The target is a ribosomal L7Ae/L30e/S12e/Gadd45 family protein from a Candidatus Woesearchaeota archaeon: MEKLKQDLLESSEKLVFGTERNLKLLKDDRIKRIYITSNCIDTIKEEIKRYALHNGKTEIVELNATNSETGLICKKPFSISVIGLIK

The starting binder is an antibody Fv: VH: QVQLVQSGAEVKKPGASVKVSCRASGYTFTNYVLSWVRQAPGQGLEWMGWITLSGGYTDYSQKLQGRVTMTTDTSTNTVYMELRTLQSDDTAVYYCARFKESVDSYDEEYDESVWGQGTTVTVSS VL: DVVMTQSPLSLPVTLGQPASISCRSSQSLVDNQGNTFLNWFQQGPGQSPRRLIYKVSNRSSGVPDRFSGSGSGTDFTLKISRVEAEDVGVYYCMQMSKGPQTFGGGTKVEIK

Here is the predicted structure of the unmutated complex.
């Protein structure tokens, strides 16, 4: 959570919210760090981990917060299951 | 059937506080955000703030910041909204509500818009 | 805060005729992910509000297909193709694209 708060403060313009866009970027090895919420569905988690392992340098951060809590932490009025920091 | 059941009507004097409860029944979910929305007599809807049931994370409207506190009791699936330093223009019906939105289409964006029955708070001398 | 402006404030309609309600935002509601979280609510007399439309144009479950939503950017419209007696009440737009969530001022629909 502290890493996400740091990125929100310092690199907010590089943050991408949502699974579909992050998976596209991850497949192209364009994600430096990817955040996964505690209630992100398992098939999505597994897909993210598989691409991150293949890329070799993508940092995976598993949050203790749910998608609803993560939305509020990000000051967004919607829930967010996946957050990526682009390279 | 998902329901939000609120506590009963309250009459308060200026300067007092009110604490309204909102109990979620009919589901076991802890991953919800409840909003509080109020409506003064003959007026429109005003968003007051929201709270997560599971983590107690809150965000309040700027207008009410400093006067409102929202808390949860996860053992009873209940949210509380406390409004302090009441004035006559705080007279309103107070609703708790859930309207689900997600950036991800697969988060089962059900049209689960559920509103409590409302709690009338009257502030008069 | 995003200001939501509805027009008209009052809309008397004849049963069976169409009705149209406008909602304008002070800022674009398209977020940098391409989402537009614009909702429409209906509040019947003495009732709690209920959601009719989410994400501009999606009808909530149980909402009749005579209700439709459209629009983009800052301009949004709710249409009722044929007004029925049960449609009386106040309609509110509400945005969830920018924090904090904000409501329009409401449009009162009544049968004349």
């Amino acid at each position: 959570m502290e890493k996400l708060k740091q990125d929100l403060l310092e690199s907010s313009e590089k943050l991408v919210f949502g699974t579909e866009r992050n998976l596209k970027l991850l497949k192209d090895d364009r994600i430096k760090r990817i955040y996964i919420t505690s209630n992100c569905i398992d098939t999505i988690k597994e897909e993210i981990k598989r691409y991150a392992l293949h890329n070799g340098k993508t940092e995976i951060v598993e949050l203790n917060a749910t998608n609803s809590e993560t939305g509020l932490i990000c000051k967004k009025p919607f829930s967010i299951s996946v957050i990526g920091l682009i390279k | 059937q998902v329901q939000l059941v609120q506590s009963g009507a309250e009459v308060k004097k200026p300067g007092a506080s009110v604490k309204v409860s909102c109990r979620a029944s009919g589901y076991t979910f802890t991953n919800y955000v409840l909003s509080w929305v109020r409506q003064a007599p003959g007026q429109g809807l005003e968003w007051m703030g929201w709270i997560t049931l599971s983590g107690g994370y809150t965000d309040y409207s700027q207008k009410l910041q400093g006067r409102v506190t929202m808390t949860t009791d996860t053992s009873t699936n209940t949210v509380y909204m406390e409004l302090r330093t009441l004035q006559s223009d705080d007279t309103a019906v107070y609703y708790c509500a859930r309207f689900k939105e997600s950036v991800d289409s697969y988060d089962e964006e059900y049209d689960e818009s559920v509103w409590g029955q409302g709690t009338t708070v009257t502030v008069s001398s | 805060d995003v200001v939501m402006t509805q027009s008209p404030l009052s809309l008397p309609v004849t049963l069976g005729q169409p009705a149209s309600i406008s909602c304008r935002s002070s800022q674009s509601l398209v977020d940098n992910q391409g989402n537009t979280f614009l909702n429409w609510f209906q509040q019947g007399p003495g009732q709690s509000p209920r959601r009719l439309i989410y994400k501009v144009s999606n009808r909530s479950s149980g909402v009749p297909d005579r209700f439709s939503g459209s629009g983009s950017g800052t301009d949004f419209t709710l249409k009722i193709s044929r007004v029925e007696a049960e449609d009386v009440g106040v309609y509110y737009c509400m945005q969830m694209s920018k924090g904090p969530q904000t409501f329009g001022g409401g449009t009162k629909v009544e049968i004349k």

The site includes the target's F17 to R21 stretch, a helix carrying N67, E69, L72 and I73, and a loop from K75 to S81. Antibody residues are marked heavy or light and numbered sequentially along each chain; unmarked residues are the target's. Every structure and outcome here is computed, and none is measured. Each mutant is compared with the incumbent, the best design so far.

## Heavy S54Y and D104L

Heavy S54 hydrogen-bonds to E69. Heavy D104, in CDR-H3, lies against G18 and hydrogen-bonds to T19 and the S81 backbone. Predicted binding is much weaker, and the starting design stays. No reliable pose emerges. Leucine's side chain cannot hydrogen-bond and tyrosine may crowd E69, so either could be responsible.

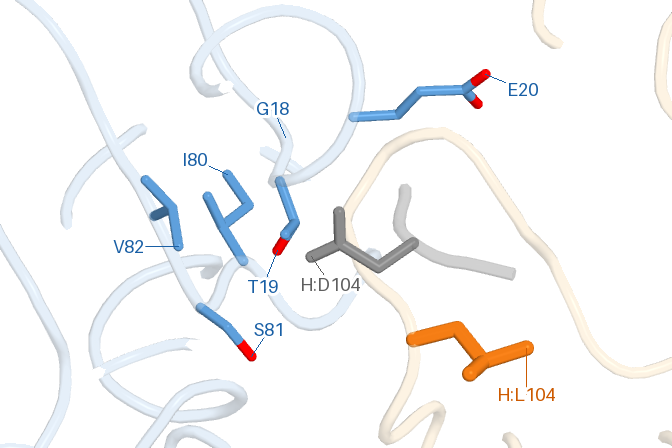
Heavy D104L near G18, T19 and S81, with the old side chain gray, the new one orange and target residues blue. In every panel, a dashed line is a polar contact in that particular model; the discussion ignores those that don't recur across predictions.

## Heavy T30S and N31D

In CDR-H1, heavy T30 has no stable contact, while heavy N31 hydrogen-bonds to T66, N67 and S68. Predicted affinity is essentially unchanged, so neither mutation is kept. Heavy S30 makes no lasting contact and heavy D31 only grazes S68, suggesting those bonds are dispensable in this background.

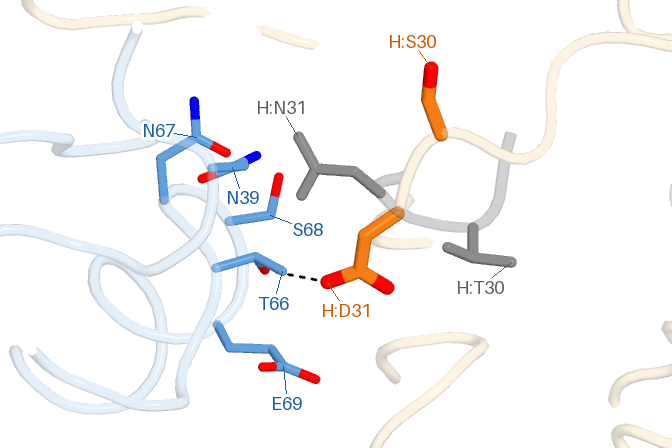
Heavy T30S and N31D near T66, N67 and S68.

## Heavy Y57F and light G34I

Heavy Y57, in CDR-H2, rests on E69, L72 and I73; light G34, in CDR-L1, has no regular partner. The mutant ties in silico, and the incumbent stays. Heavy F57 keeps E69 and I73, so the hydroxyl looks optional. Light I34 reaches F17 and F78, but light Q33 leaves F17, perhaps cancelling the gain.

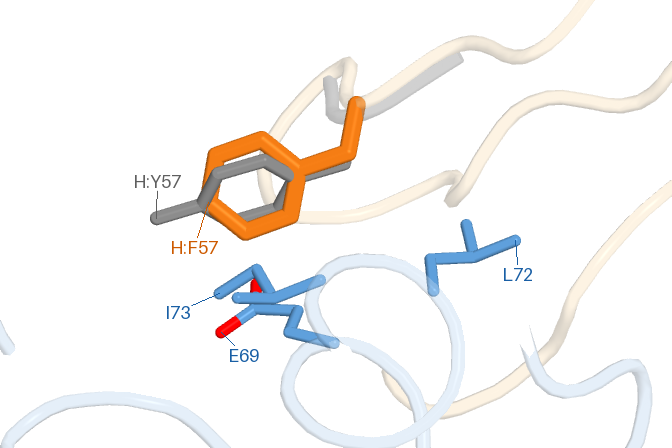
Heavy Y57F beside E69, L72 and I73.

## Light N35Y

Light N35, in CDR-L1, makes no consistent target contact. The mutation is expected to enhance affinity, and this becomes the incumbent. The tyrosine lies against F17 and R21 and hydrogen-bonds to the F17 backbone. Nearby, light D31 gains a salt bridge with K76, and light N32 a hydrogen bond to it. The larger side chain probably spans a gap and helps seat the loop.

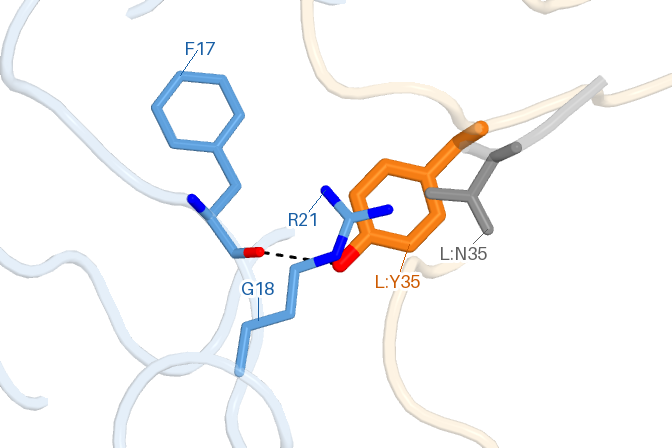
Light N35Y beside F17, G18 and R21.

## Heavy V33T and light G99L

In the incumbent, heavy V33 only brushes S68, and light G99, in CDR-L3, only brushes P77. This mutant outperforms in silico, and both mutations carry forward. Heavy T33 remains marginal, while light L99 nestles against K75, K76 and P77. Proline and the hydrocarbon stems of lysines suit a leucine, making it the likelier contributor, though the pair is not separated.

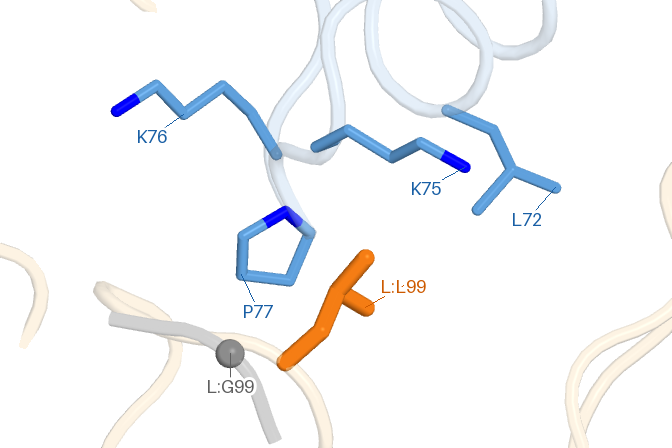
Light G99L beside K75, K76 and P77.

## Heavy T58M and light L99Y

Heavy T58 skims L72, and light L99 covers K75 through P77. Predicted binding is far weaker, so both are dropped. The new residues keep the same partners, but heavy T52 and G55 lose hydrogen bonds to E69. The bulky ring may disturb the neighboring CDR-H2, although the methionine could too.

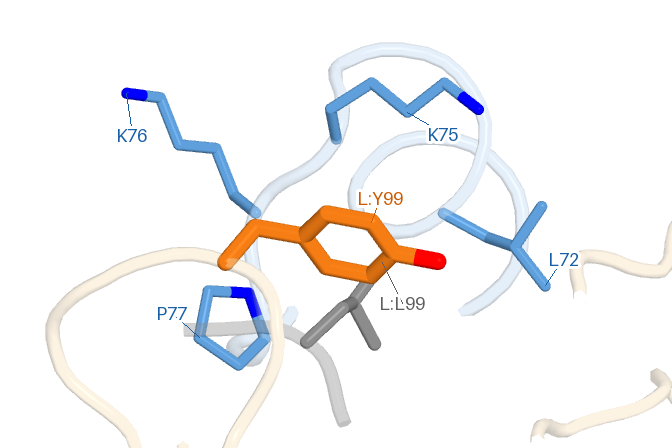
Light L99Y beside L72, K75, K76 and P77.

## Heavy Y57R and D104G

Heavy Y57 sits on E69 and L72, and heavy D104 hydrogen-bonds to T19 and the S81 backbone. The pair is expected to reduce affinity sharply and is set aside. The complex has no dependable pose. Removing a flat ring and a polar anchor together plausibly loosens separate parts of the interface.

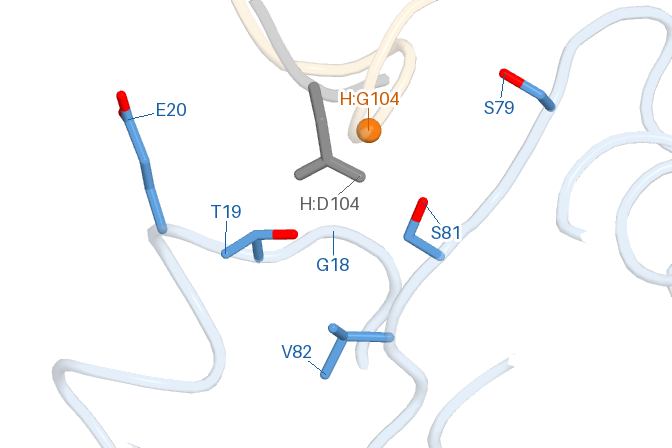
Heavy D104G near G18, T19 and S81.

## Heavy T33S and light F37P

Heavy T33 is barely in reach of S68, while light F37 lies against F78. The mutant underperforms badly in silico, and the incumbent holds. Heavy S33 is just as peripheral, and light P37 touches P77 instead of F78. Lost aromatic packing and proline's backbone constraint are the likely costs, though neither mutation is tested alone.

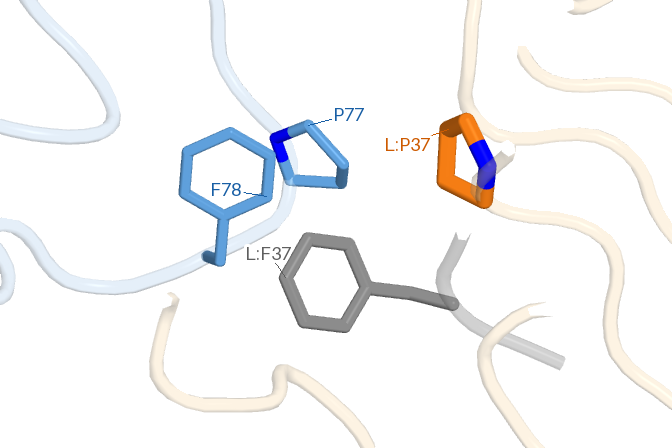
Light F37P beside P77 and F78.

## Light L99F

Light L99 again starts against K75, K76 and P77. With this lone mutation, predicted binding is weaker, so leucine stays. Phenylalanine keeps those partners and adds L72, showing that extra contact need not help. Together with the tyrosine mutant, this suggests the spot fits a branched aliphatic side chain better than a rigid ring.

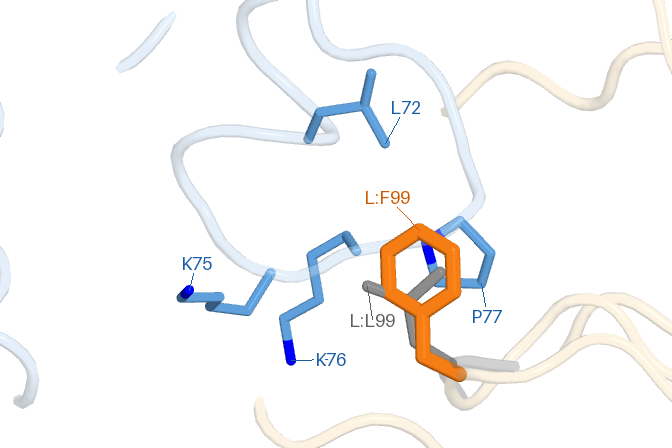
Light L99F beside L72, K75, K76 and P77.

## Heavy V103I and light M96R

Heavy V103, in CDR-H3, contacts F78 and I80 and pairs its backbone with that of S79. Light M96, in CDR-L3, touches P77. Predicted binding is stronger, and this mutant takes over as incumbent. Heavy I103 retains only F78, and light R96 stays on P77. Elsewhere, heavy N31 bonds to T66 and N67 and heavy W50 meets K76, while some bonds to E69 disappear. The local contacts do not explain the gain or assign it to either mutation.

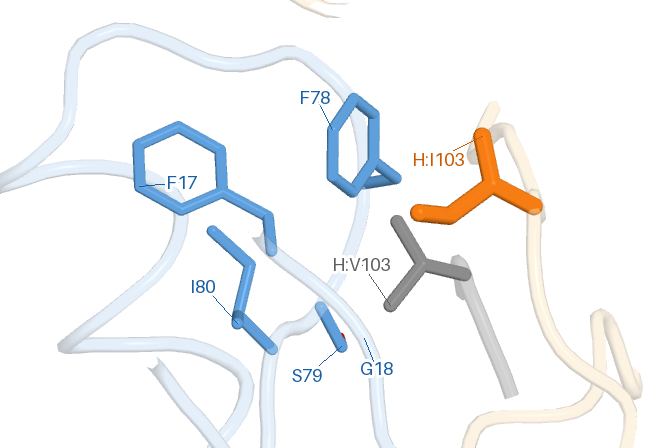
Heavy V103I beside F78, S79 and I80.

## Heavy N31D and light V30L

Heavy N31 now hydrogen-bonds to T66 and N67; light V30 has no steady partner. A large drop in affinity is predicted, and both are discarded. Heavy D31 bonds to N39, T66 and S68, light L30 stays clear of the target, and the salt bridge from heavy D59 to K75 is lost. Since the aspartate was tolerated earlier, the cause may be the changed background or an indirect effect of the leucine.

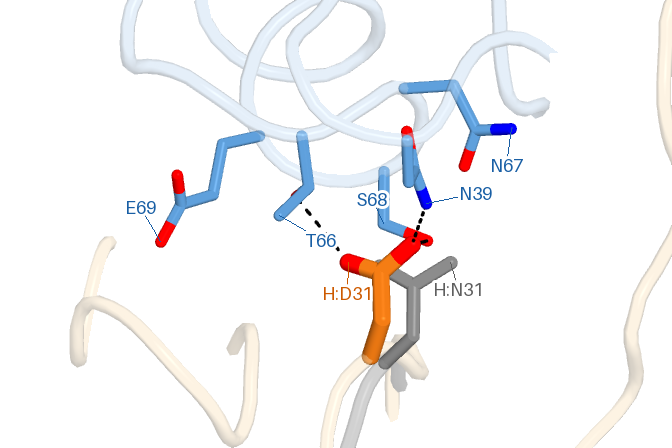
Heavy N31D near N39, T66, N67 and S68.

## Heavy K100L

Heavy K100, in CDR-H3, makes only glancing contact with S79. In silico the mutant underperforms by a wide margin, so lysine remains. Leucine settles against S68, P77 and F78, but heavy D104 leaves E20 and light Q33 loses a bond to R21. Perhaps the lysine's charge helps organize this acidic antibody loop.

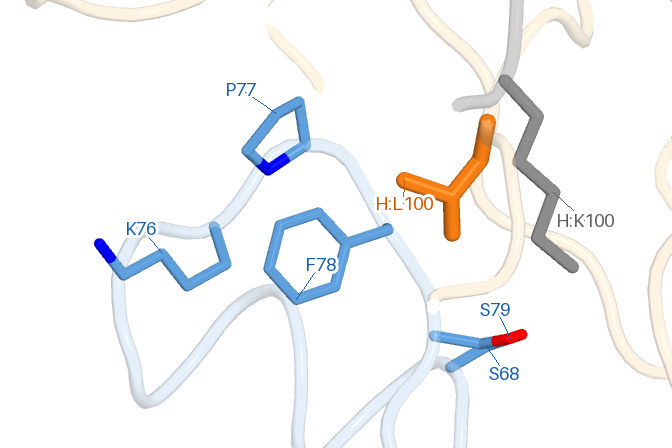
Heavy K100L near S68, P77, F78 and S79.

## Heavy Y106N and light R96I

Heavy Y106, in CDR-H3, covers T19, E20 and I44, and light R96 touches P77. These mutations are expected to reduce affinity greatly, and neither survives. Light I96 still meets P77, but heavy N106 scarcely reaches T19, I41 and I44. Asparagine is probably too small and polar for that partly hydrophobic patch, though losing the arginine may also matter.

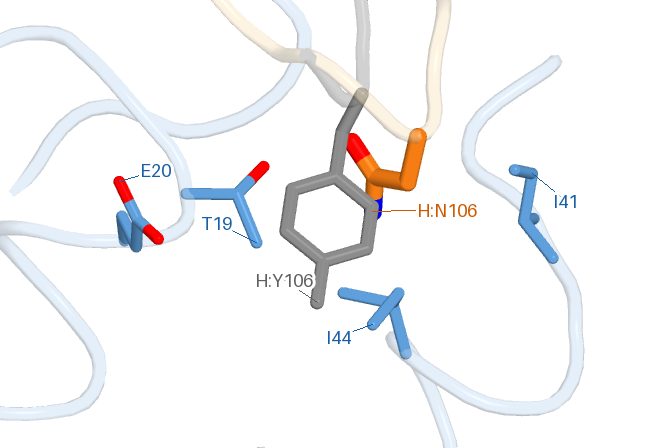
Heavy Y106N near T19, E20, I41 and I44.

## Heavy S102D

Heavy S102, in CDR-H3, just grazes F78. Predicted binding falls steeply, and serine is retained. The aspartate hovers by N67, S79, I80 and S81 without a firm interaction, and heavy N31 loses its bonds to T66 and N67. An unpaired charge close to heavy E101, D104 and D107 may be the problem.

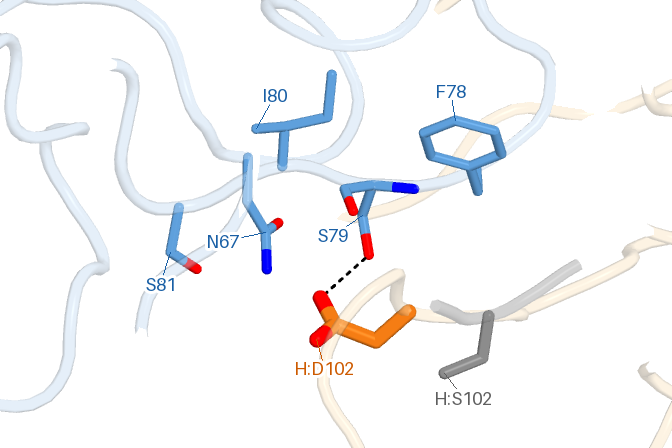
Heavy S102D near N67, F78, S79, I80 and S81.

## Heavy Y57R and light N32Q

Heavy Y57 leans on E69 and I73, and light N32 hydrogen-bonds to K76. Modelled binding is much weaker, leaving the incumbent in place. The antibody shifts on the target: heavy R57 lies on L72 and I73 without pairing with E69, and light Q32 loses K76. The helix may prefer a ring here, but arginine is only ever tried alongside another mutation.

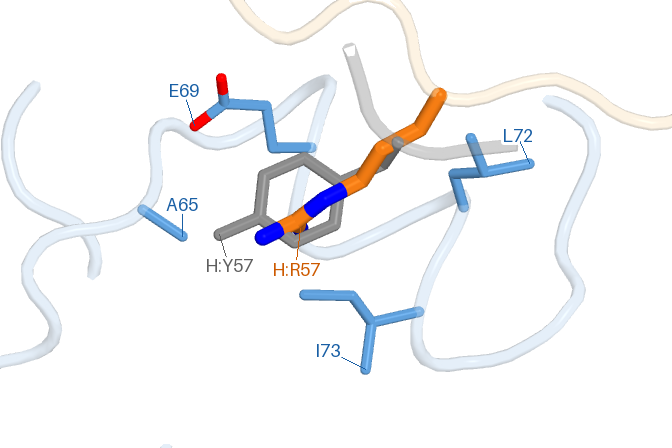
Heavy Y57R beside E69, L72 and I73.

## What the predictions favor

The best design carries heavy V33T and V103I with light N35Y, M96R and G99L. It far outperforms the start in silico, with a confidently modelled interface: VH: QVQLVQSGAEVKKPGASVKVSCRASGYTFTNYTLSWVRQAPGQGLEWMGWITLSGGYTDYSQKLQGRVTMTTDTSTNTVYMELRTLQSDDTAVYYCARFKESIDSYDEEYDESVWGQGTTVTVSS VL: DVVMTQSPLSLPVTLGQPASISCRSSQSLVDNQGYTFLNWFQQGPGQSPRRLIYKVSNRSSGVPDRFSGSGSGTDFTLKISRVEAEDVGVYYCMQRSKLPQTFGGGTKVEIK

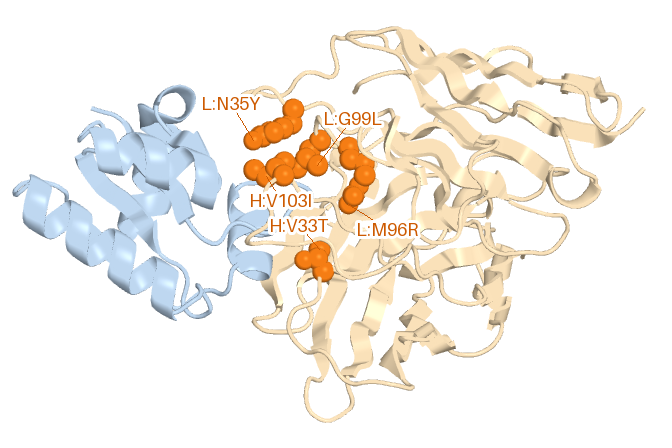
The whole final complex, with the target pale blue, the binder pale orange and side chains that differ from the start as orange spheres.

The predictions favor nonpolar cover over K75 to F78, supplied by heavy W50 and I103 and light F37 and L99, with leucine preferred to a ring at light 99. The lysine charges find partners too: heavy D59 for K75, and light D31 and N32 for K76. Tyrosine is favored at light 35, although it has no steady contact in the final model, where light Q33 engages F17 and R21.

Aromatic side chains appear to suit heavy 57, over E69 and I73, and heavy 106, over T19 and I44. Short polar side chains supply hydrogen bonds, from heavy S54 to E69, heavy D104 to the T19 backbone, and heavy D107 to N67 and S81. Much of this rests on paired mutations.

The clearest things to avoid, each tested alone, are leucine at heavy 100, aspartate at heavy 102 and phenylalanine at light 99. Each touches more of the target than the residue it replaces, yet each is predicted to bind more weakly.